Q: The target is a cyclophilin TM1367-like domain-containing protein from Hyphomicrobiales: MSTTVRITIGDTAIDAVCRDTPTARAVVEACPFTAEANVWGEEVFFSAPIDAGDEADQKQVVEPGEIAYWVQGGAIAIGFGPTPASTGDEIRLVAPTNIWADAVGDVRALKAAKAGDPVRVEAV

The starting binder is a nanobody: QVQLVESGGGLVQAGGSLRLSCAASGATSSIVLTTWFRQAPGKEREFVAAVTWKDGTTTYLPSVKGRFTISRDNAKNTVYLQMSSLKPEDTAVYYCGGLAGYYGPYTVFRKYWGQGTQVTVSS

Backbone model:
């Protein structure tokens, strides 16, 4: 049994299927919440009002569709292509992150997101 | 508020070294990440290196990896960029940037920038 979270950034919505992780449970518990988008290359990130610690299987290089949480920054991050730190086509985040959900559909839709766009996160 | 001041730029021959400093003052406990960027004339601003303040995780632009080292001295609220094996293409104004998190009913990130320091690498 898995929970789906809808992340809306500006006019773009991404459904994310939660993994069975402490971070995912914390995100679901915090829903609904709002934030403001930030961009870094082909990555969108925003603050999440959750308290989660470092998980043993953190990743700095993520696969398309993996939805991440940056513990020190308190931020959910969604990479959809290369960032300024990337070599080649890899999606490299600024730090290792907890992976807590997998996107339904193509996260490259987030190319339309701009810094300052409103973010809403809600359980569906 | 956070203020960032860069220093250590100058003119250096190819193959040489420089150390840049980024001194932070003000509400520095809110900083989560310090980043160096650079901008050459007619080019967009380019990420160079970042360090997280709490655990010291470092991340680099691939073209500088192995030549540049970012480090922090939290007691002095200062981040350094040690540049070695400098090349003419490293010529740019180097900016120190800070990402600060402000937590409350809304968690908001603020970005802070220094004025920049010129680095010129001659052949």
């Amino acid at each position: 049994m898995s929970t789906t979270v809808r992340i809306t950034i500006g006019d773009t919505a991404i459904d994310a299927v939660c993994r069975d992780t402490p971070t995912a449970r914390a995100v679901v518990e915090a829903c609904p919440f709002t934030a403001e988008a930030n961009v870094w290359g082909e990555e969108v990130f925003f603050s999440a009002p959750i308290d989660a610690g470092d998980e043993a299987d953190q990743k700095q290089v993520v696969e398309p569709g993996e939805i991440a949480y940056w513990v020190q920054g308190g931020a959910i991050a969604i990479g959809f292509g290369p960032t300024p730190a990337s070599t080649g086509d890899e999606i490299r985040l600024v730090a290792p992150t907890n992976i807590w959900a997998d996107a339904v559909g193509d996260v490259r839709a987030l190319k339309a997101a701009k810094a300052g766009d409103p973010v809403r996160v809600e359980a569906v | 508020q956070v203020q960032l001041v860069e220093s250590g730029g100058g003119l250096v021959q190819a193959g040489g070294s420089l150390r840049l400093s980024c001194a932070a003052s003000g509400a520095t406990s809110s900083i989560v990440l310090t980043t160096w960027f650079r901008q050459a004339p007619g080019k967009e601003r380019e990420f160079v290196a970042a360090v997280t303040w709490k655990d010291g995780t470092t991340t680099y632009l691939p073209s500088v990896k192995g030549r540049f080292t970012i480090s922090r001295d939290n007691a002095k609220n200062t981040v350094y960029l040690q540049m070695s094996s400098l090349k003419p293409e490293d010529t740019a104004v180097y900016y120190c940037g800070g990402l600060a998190g402000y937590y409350g009913p809304y968690t908001v990130f603020r970005k802070y920038w220094g004025q920049g320091t010129q680095v010129t690498v001659s052949s």

Where do they meet?

A: The nanobody covers target strands bearing Trp40, Phe45 and Trp70, the helical Gln72 and Gly73, and loops around Pro84 and Val94. Numbering runs sequentially along each chain, without an antibody scheme. All structures and binding effects here are computed, not measured.

Q: What happens when the binder's Asp55, in CDR2, changes to Glu?

A: Computed binding goes down sharply. Asp55 rests against target Gln72 and hydrogen-bonds to it, while the Glu candidate has no reliable pose. The charge is unchanged, so the extra length is the likely problem.

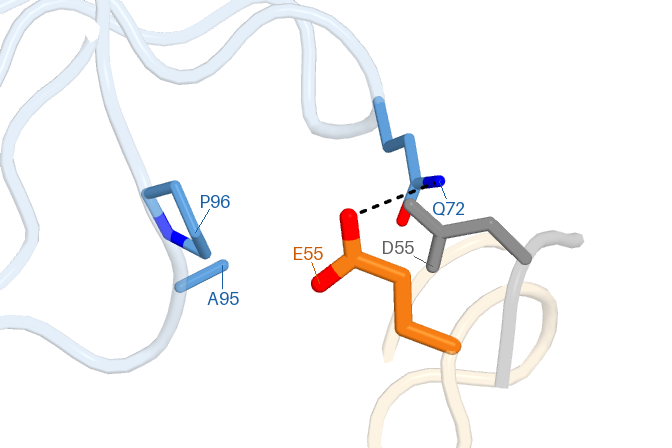
Asp55 to Glu near target Gln72, Ala95 and Pro96, with the old side chain gray, the new one orange and target residues blue. Dashes in these pictures mark polar contacts in a single prediction; the text goes by what most predictions agree on, which may be fewer bonds.

Q: What about Gly101 to Arg with Phe109 to Leu, both in CDR3?

A: Computed binding goes up, making this the best design so far. Gly101 has no lasting contact, whereas Arg hydrogen-bonds to the target backbone at Gln72 and Gly73. Leu109 keeps target Phe45, gives up Ser47, Gly73 and Ala75, and bonds through its backbone to Asn38. Binder Arg110 also gains a salt bridge with target Glu36. Neither swap can be credited from this candidate alone.

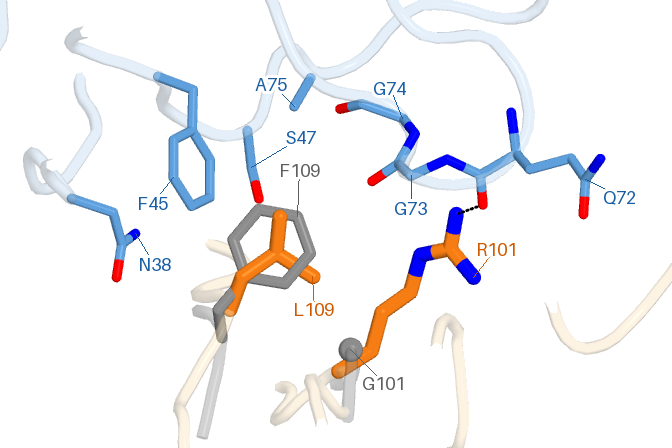
Gly101 to Arg and Phe109 to Leu, with target Asn38, Phe45, Gln72 and Gly73.

Q: From there, how does Leu109 to Ser fare?

A: Computed binding falls steeply, and the binder cannot be placed with confidence. Small, polar Ser probably cannot replace Leu's hydrophobic contact with target Phe45.

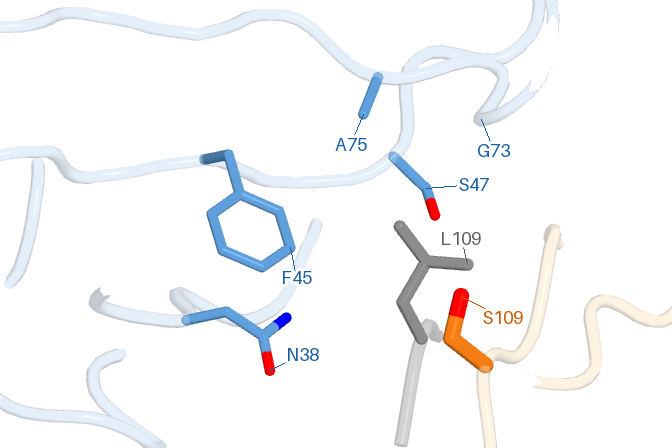
Leu109 to Ser, laid onto the earlier pose beside target Asn38 and Phe45.

Q: And Leu109 to Phe?

A: This raises computed binding and is kept. The ring lies against target Asn38, Phe45, Phe46, Ser47 and Ala75, apparently filling the patch better than Leu. The best design so far now differs from the start only by Arg101, so that swap helps on its own.

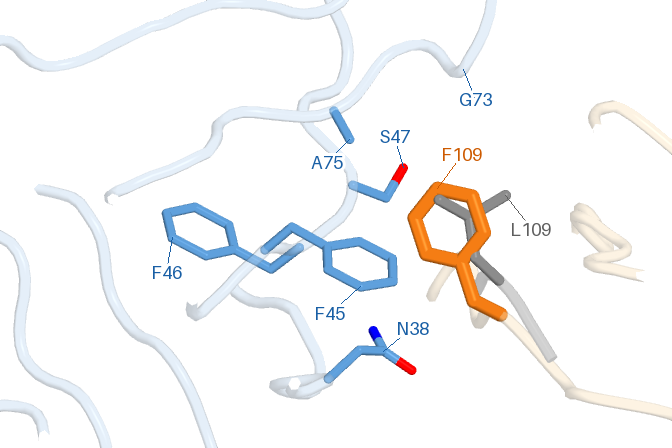
Leu109 to Phe among target Asn38, Phe45, Phe46, Ser47 and Ala75.

Q: What does Lys111 to Trp do in CDR3?

A: Computed binding stays about level, and Lys remains. A hydrogen bond to the backbone of target Val39 gives way to packing against Trp40, perhaps an even trade.

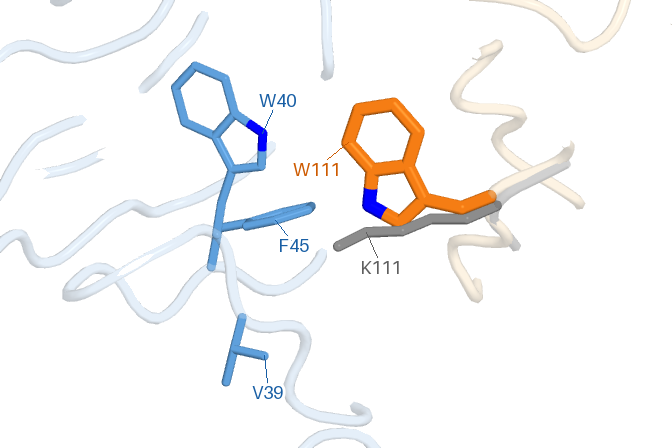
Lys111 to Trp beside target Val39, Trp40 and Phe45.

Q: How about Phe109 to Tyr?

A: There is little change in computed binding, so Phe stays. Tyr retains most of the ring's contacts and adds hydrogen bonds to the target backbone at Gly73 and Gly74. These may only repay the cost of taking its hydroxyl out of water.

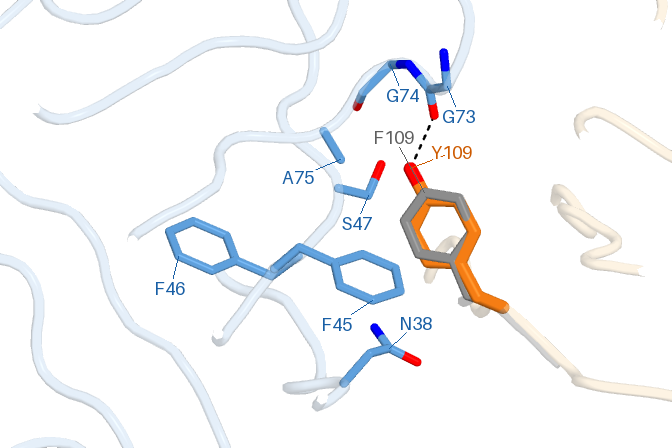
Phe109 to Tyr with target Phe45, Gly73 and Gly74.

Q: What comes of Arg101 to Lys with Phe109 to Gln?

A: Computed binding drops a long way. In the best design so far, Arg101 hydrogen-bonds to target Ser47 and the backbone of Ala48 and Gly74, beside the patch under the binder's Phe109. The candidate has no dependable pose. Losing the ring is a plausible cause, but the swaps cannot be separated.

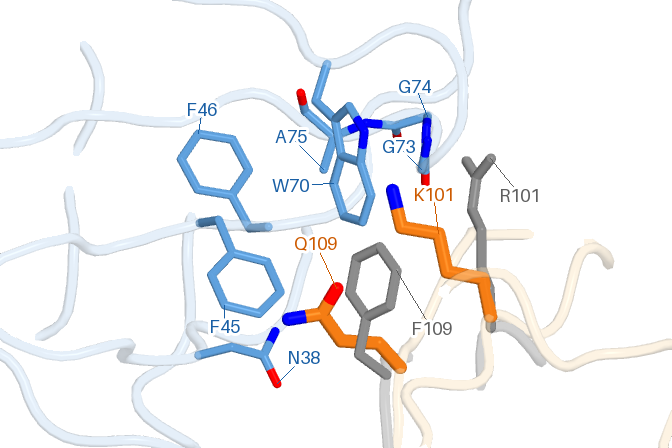
Arg101 to Lys and Phe109 to Gln, overlaid on the earlier pose near target Phe45 and Gly74.

Q: And Thr107 to Gln with Phe109 to Ser?

A: Computed binding goes far down. Both original CDR3 residues touch target Ser47, and no trustworthy pose emerges without them. Ser109 is already harmful as a replacement for Leu, so this says little about Gln107.

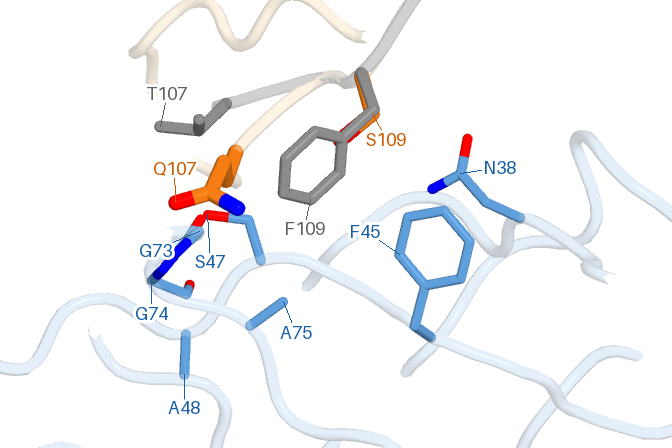
Thr107 to Gln and Phe109 to Ser, overlaid on the earlier pose near target Phe45 and Ser47.

Q: In CDR2, what about Thr59 to Leu?

A: The swap brings a large fall in computed binding. Thr59 hydrogen-bonds to target Gln60 and the backbone of Val94. Leu touches target Ala85, Arg92 and Val94 but has no hydroxyl, suggesting that packing cannot replace those bonds.

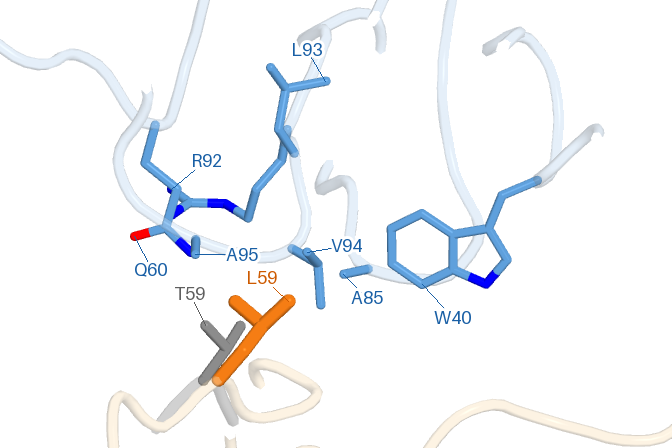
Thr59 to Leu among target Gln60, Ala85, Arg92 and Val94.

Q: How does Phe109 to Met compare?

A: Computed binding is much lower. Met reaches target Phe45, Gly73 and Ala75 but loses Asn38, Phe46 and Ser47. Hydrophobicity alone seems insufficient, and a flexible chain may fit here less well than a flat ring.

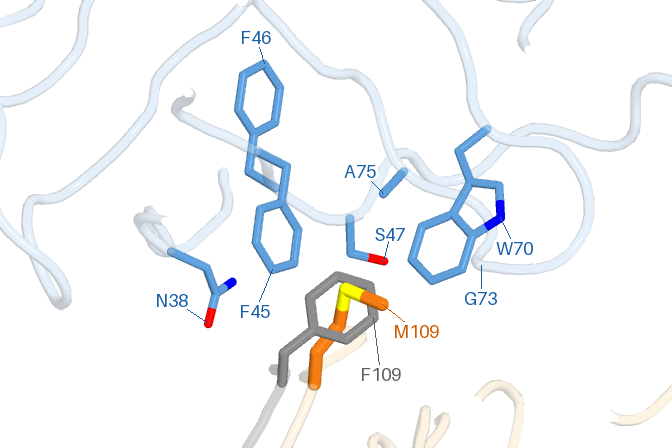
Phe109 to Met with target Asn38, Phe45, Phe46 and Ser47.

Q: What about Asp55 to Ser with Thr59 to His?

A: Together they send computed binding down steeply. Ser55 hydrogen-bonds to target Gln72, while His59 trades the bonds to target Gln60 and Val94 for contacts with Ala85 and Arg92. That echoes Leu59, though either swap could contribute, and binder Leu33 also loses touch with target Trp70.

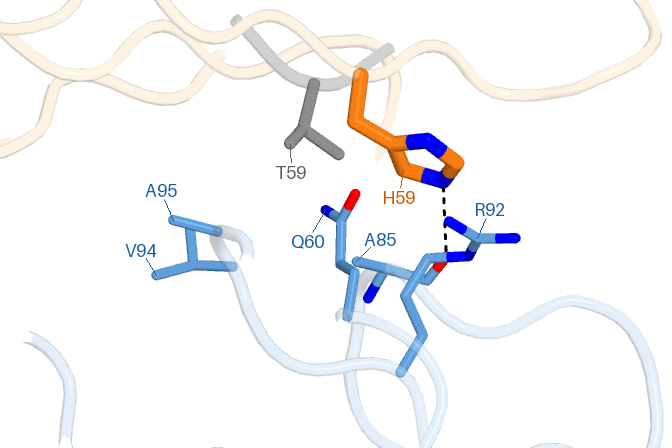
Thr59 to His among target Gln60, Ala85, Arg92 and Val94.

Q: And Tyr106 to Ile, in CDR3?

A: Computed binding rises, and this becomes the best design so far. Tyr106 has no stable contact, and Ile only grazes target Thr34, Ala35 and Glu36. Binder Asp55 regains a hydrogen bond to target Gln72, but the contacts do not clearly explain the gain.

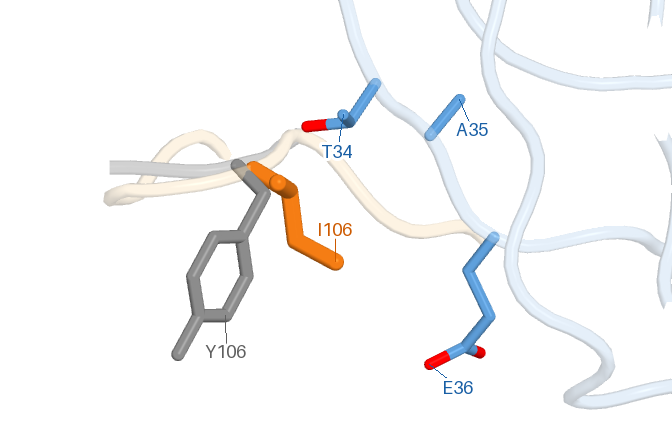
Tyr106 to Ile near target Thr34, Ala35 and Glu36.

Q: With Ile106 in place, what does Lys111 to Trp do?

A: It leaves computed binding about the same and is not kept. Again, contact with target Trp40 replaces the bond to Val39's backbone.

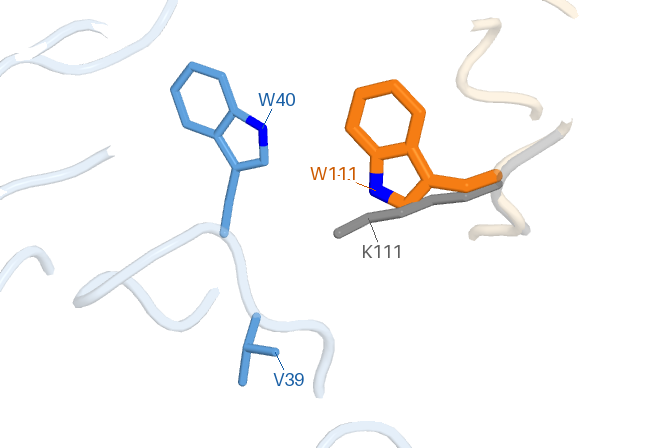
Lys111 to Trp beside target Val39 and Trp40.

Q: How about Asp55 to Asn?

A: Computed binding holds steady, and Asp stays. Asn removes a negative charge near target Asp54 and still touches Gln72, but loses the hydrogen bond to it. The effects may cancel.

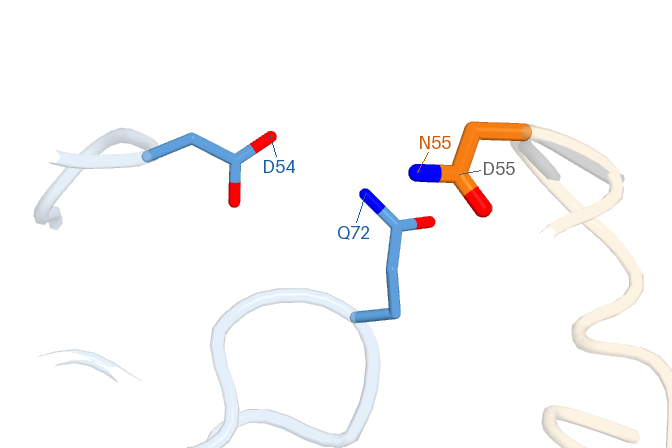
Asp55 to Asn with target Asp54 and Gln72.

Q: What follows from Leu33 to Asn, in CDR1, with Phe109 to Tyr?

A: Computed binding goes down heavily, with no reliable pose. Leu33 sits against target Trp70 and Val94, a hydrophobic surface ill suited to an amide. Since Tyr109 is tolerated in an earlier candidate, Asn33 is the likelier cause.

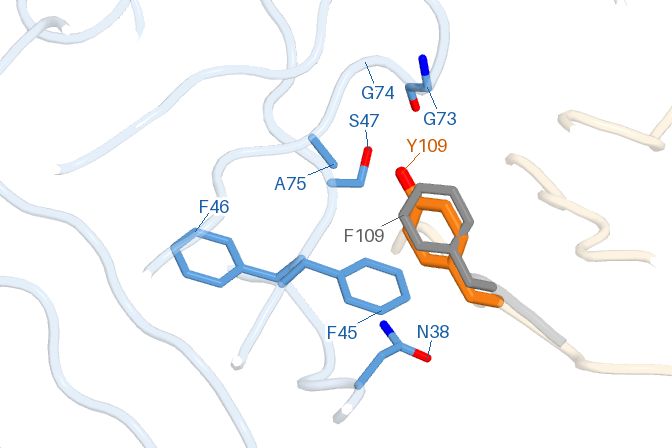
Phe109 to Tyr, laid onto the earlier pose near target Phe45, Gly73 and Gly74.

Q: And Arg101 to Asn?

A: Computed binding drops sharply. Arg here hydrogen-bonds to the backbone of target Gly73; Asn does too, adding Ser47 and Gly74, so local bonds do not explain the loss. Binder Phe37 leaves target Pro84 and binder Phe109 leaves target Asn38, hinting at a shifted fit.

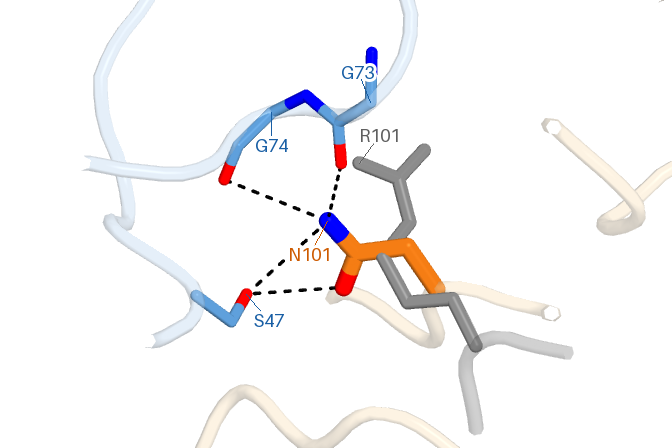
Arg101 to Asn beside target Ser47, Gly73 and Gly74.

Q: What does Thr52 to Val do in CDR2?

A: Computed binding barely moves, so Thr remains. Similarly sized Val keeps the contact with target Gln72 and adds Trp70, suggesting that this hydroxyl is dispensable.

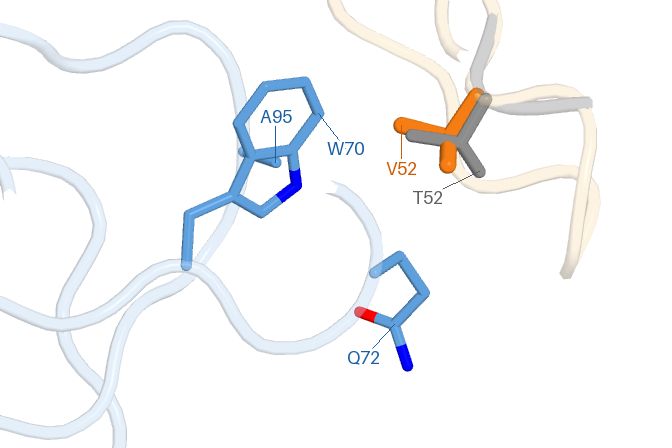
Thr52 to Val near target Trp70, Gln72 and Ala95.

Q: And Phe109 to Tyr alone, on the best design so far?

A: Computed binding is essentially unchanged, and Phe stays. Tyr covers the same target residues and adds bonds to the backbone of Gly73 and Gly74. This strengthens the case against Asn33 in the paired swap.

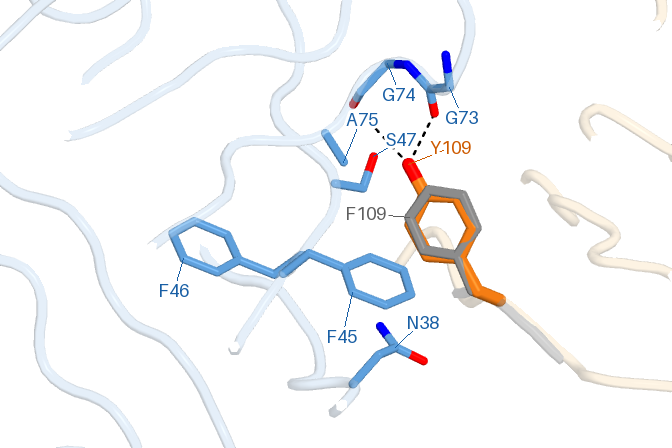
Phe109 to Tyr among target Phe45, Phe46, Gly73 and Gly74.

Q: Which design is best overall?

A: The one carrying Gly101 to Arg and Tyr106 to Ile, with a confidently predicted interface and computed binding far above the start: QVQLVESGGGLVQAGGSLRLSCAASGATSSIVLTTWFRQAPGKEREFVAAVTWKDGTTTYLPSVKGRFTISRDNAKNTVYLQMSSLKPEDTAVYYCGGLARYYGPITVFRKYWGQGTQVTVSS

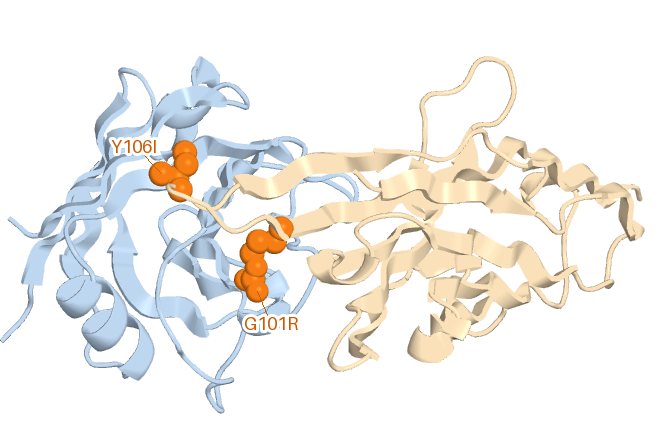
The final complex, with the target pale blue, the binder pale orange, and the Arg101 and Ile106 side chains as orange spheres.

Q: What does this target want from a binder?

A: The predictions favor an aromatic ring, Phe or Tyr, at binder position 109 against the target's Phe45 patch, and Arg101 reaching the backbone around target Gly73. They also favor Thr59 bonding to target Gln60 and Val94, and probably a hydrophobic Leu33 against target Trp70. Ile beats Tyr at 106 for unclear reasons, while Val52, Asn55 and Trp111 are tolerated. The binder residues to avoid are Ser or Met at 109, Asn at 101, Glu at 55, Leu at 59 and, less certainly, His at 59 or Asn at 33.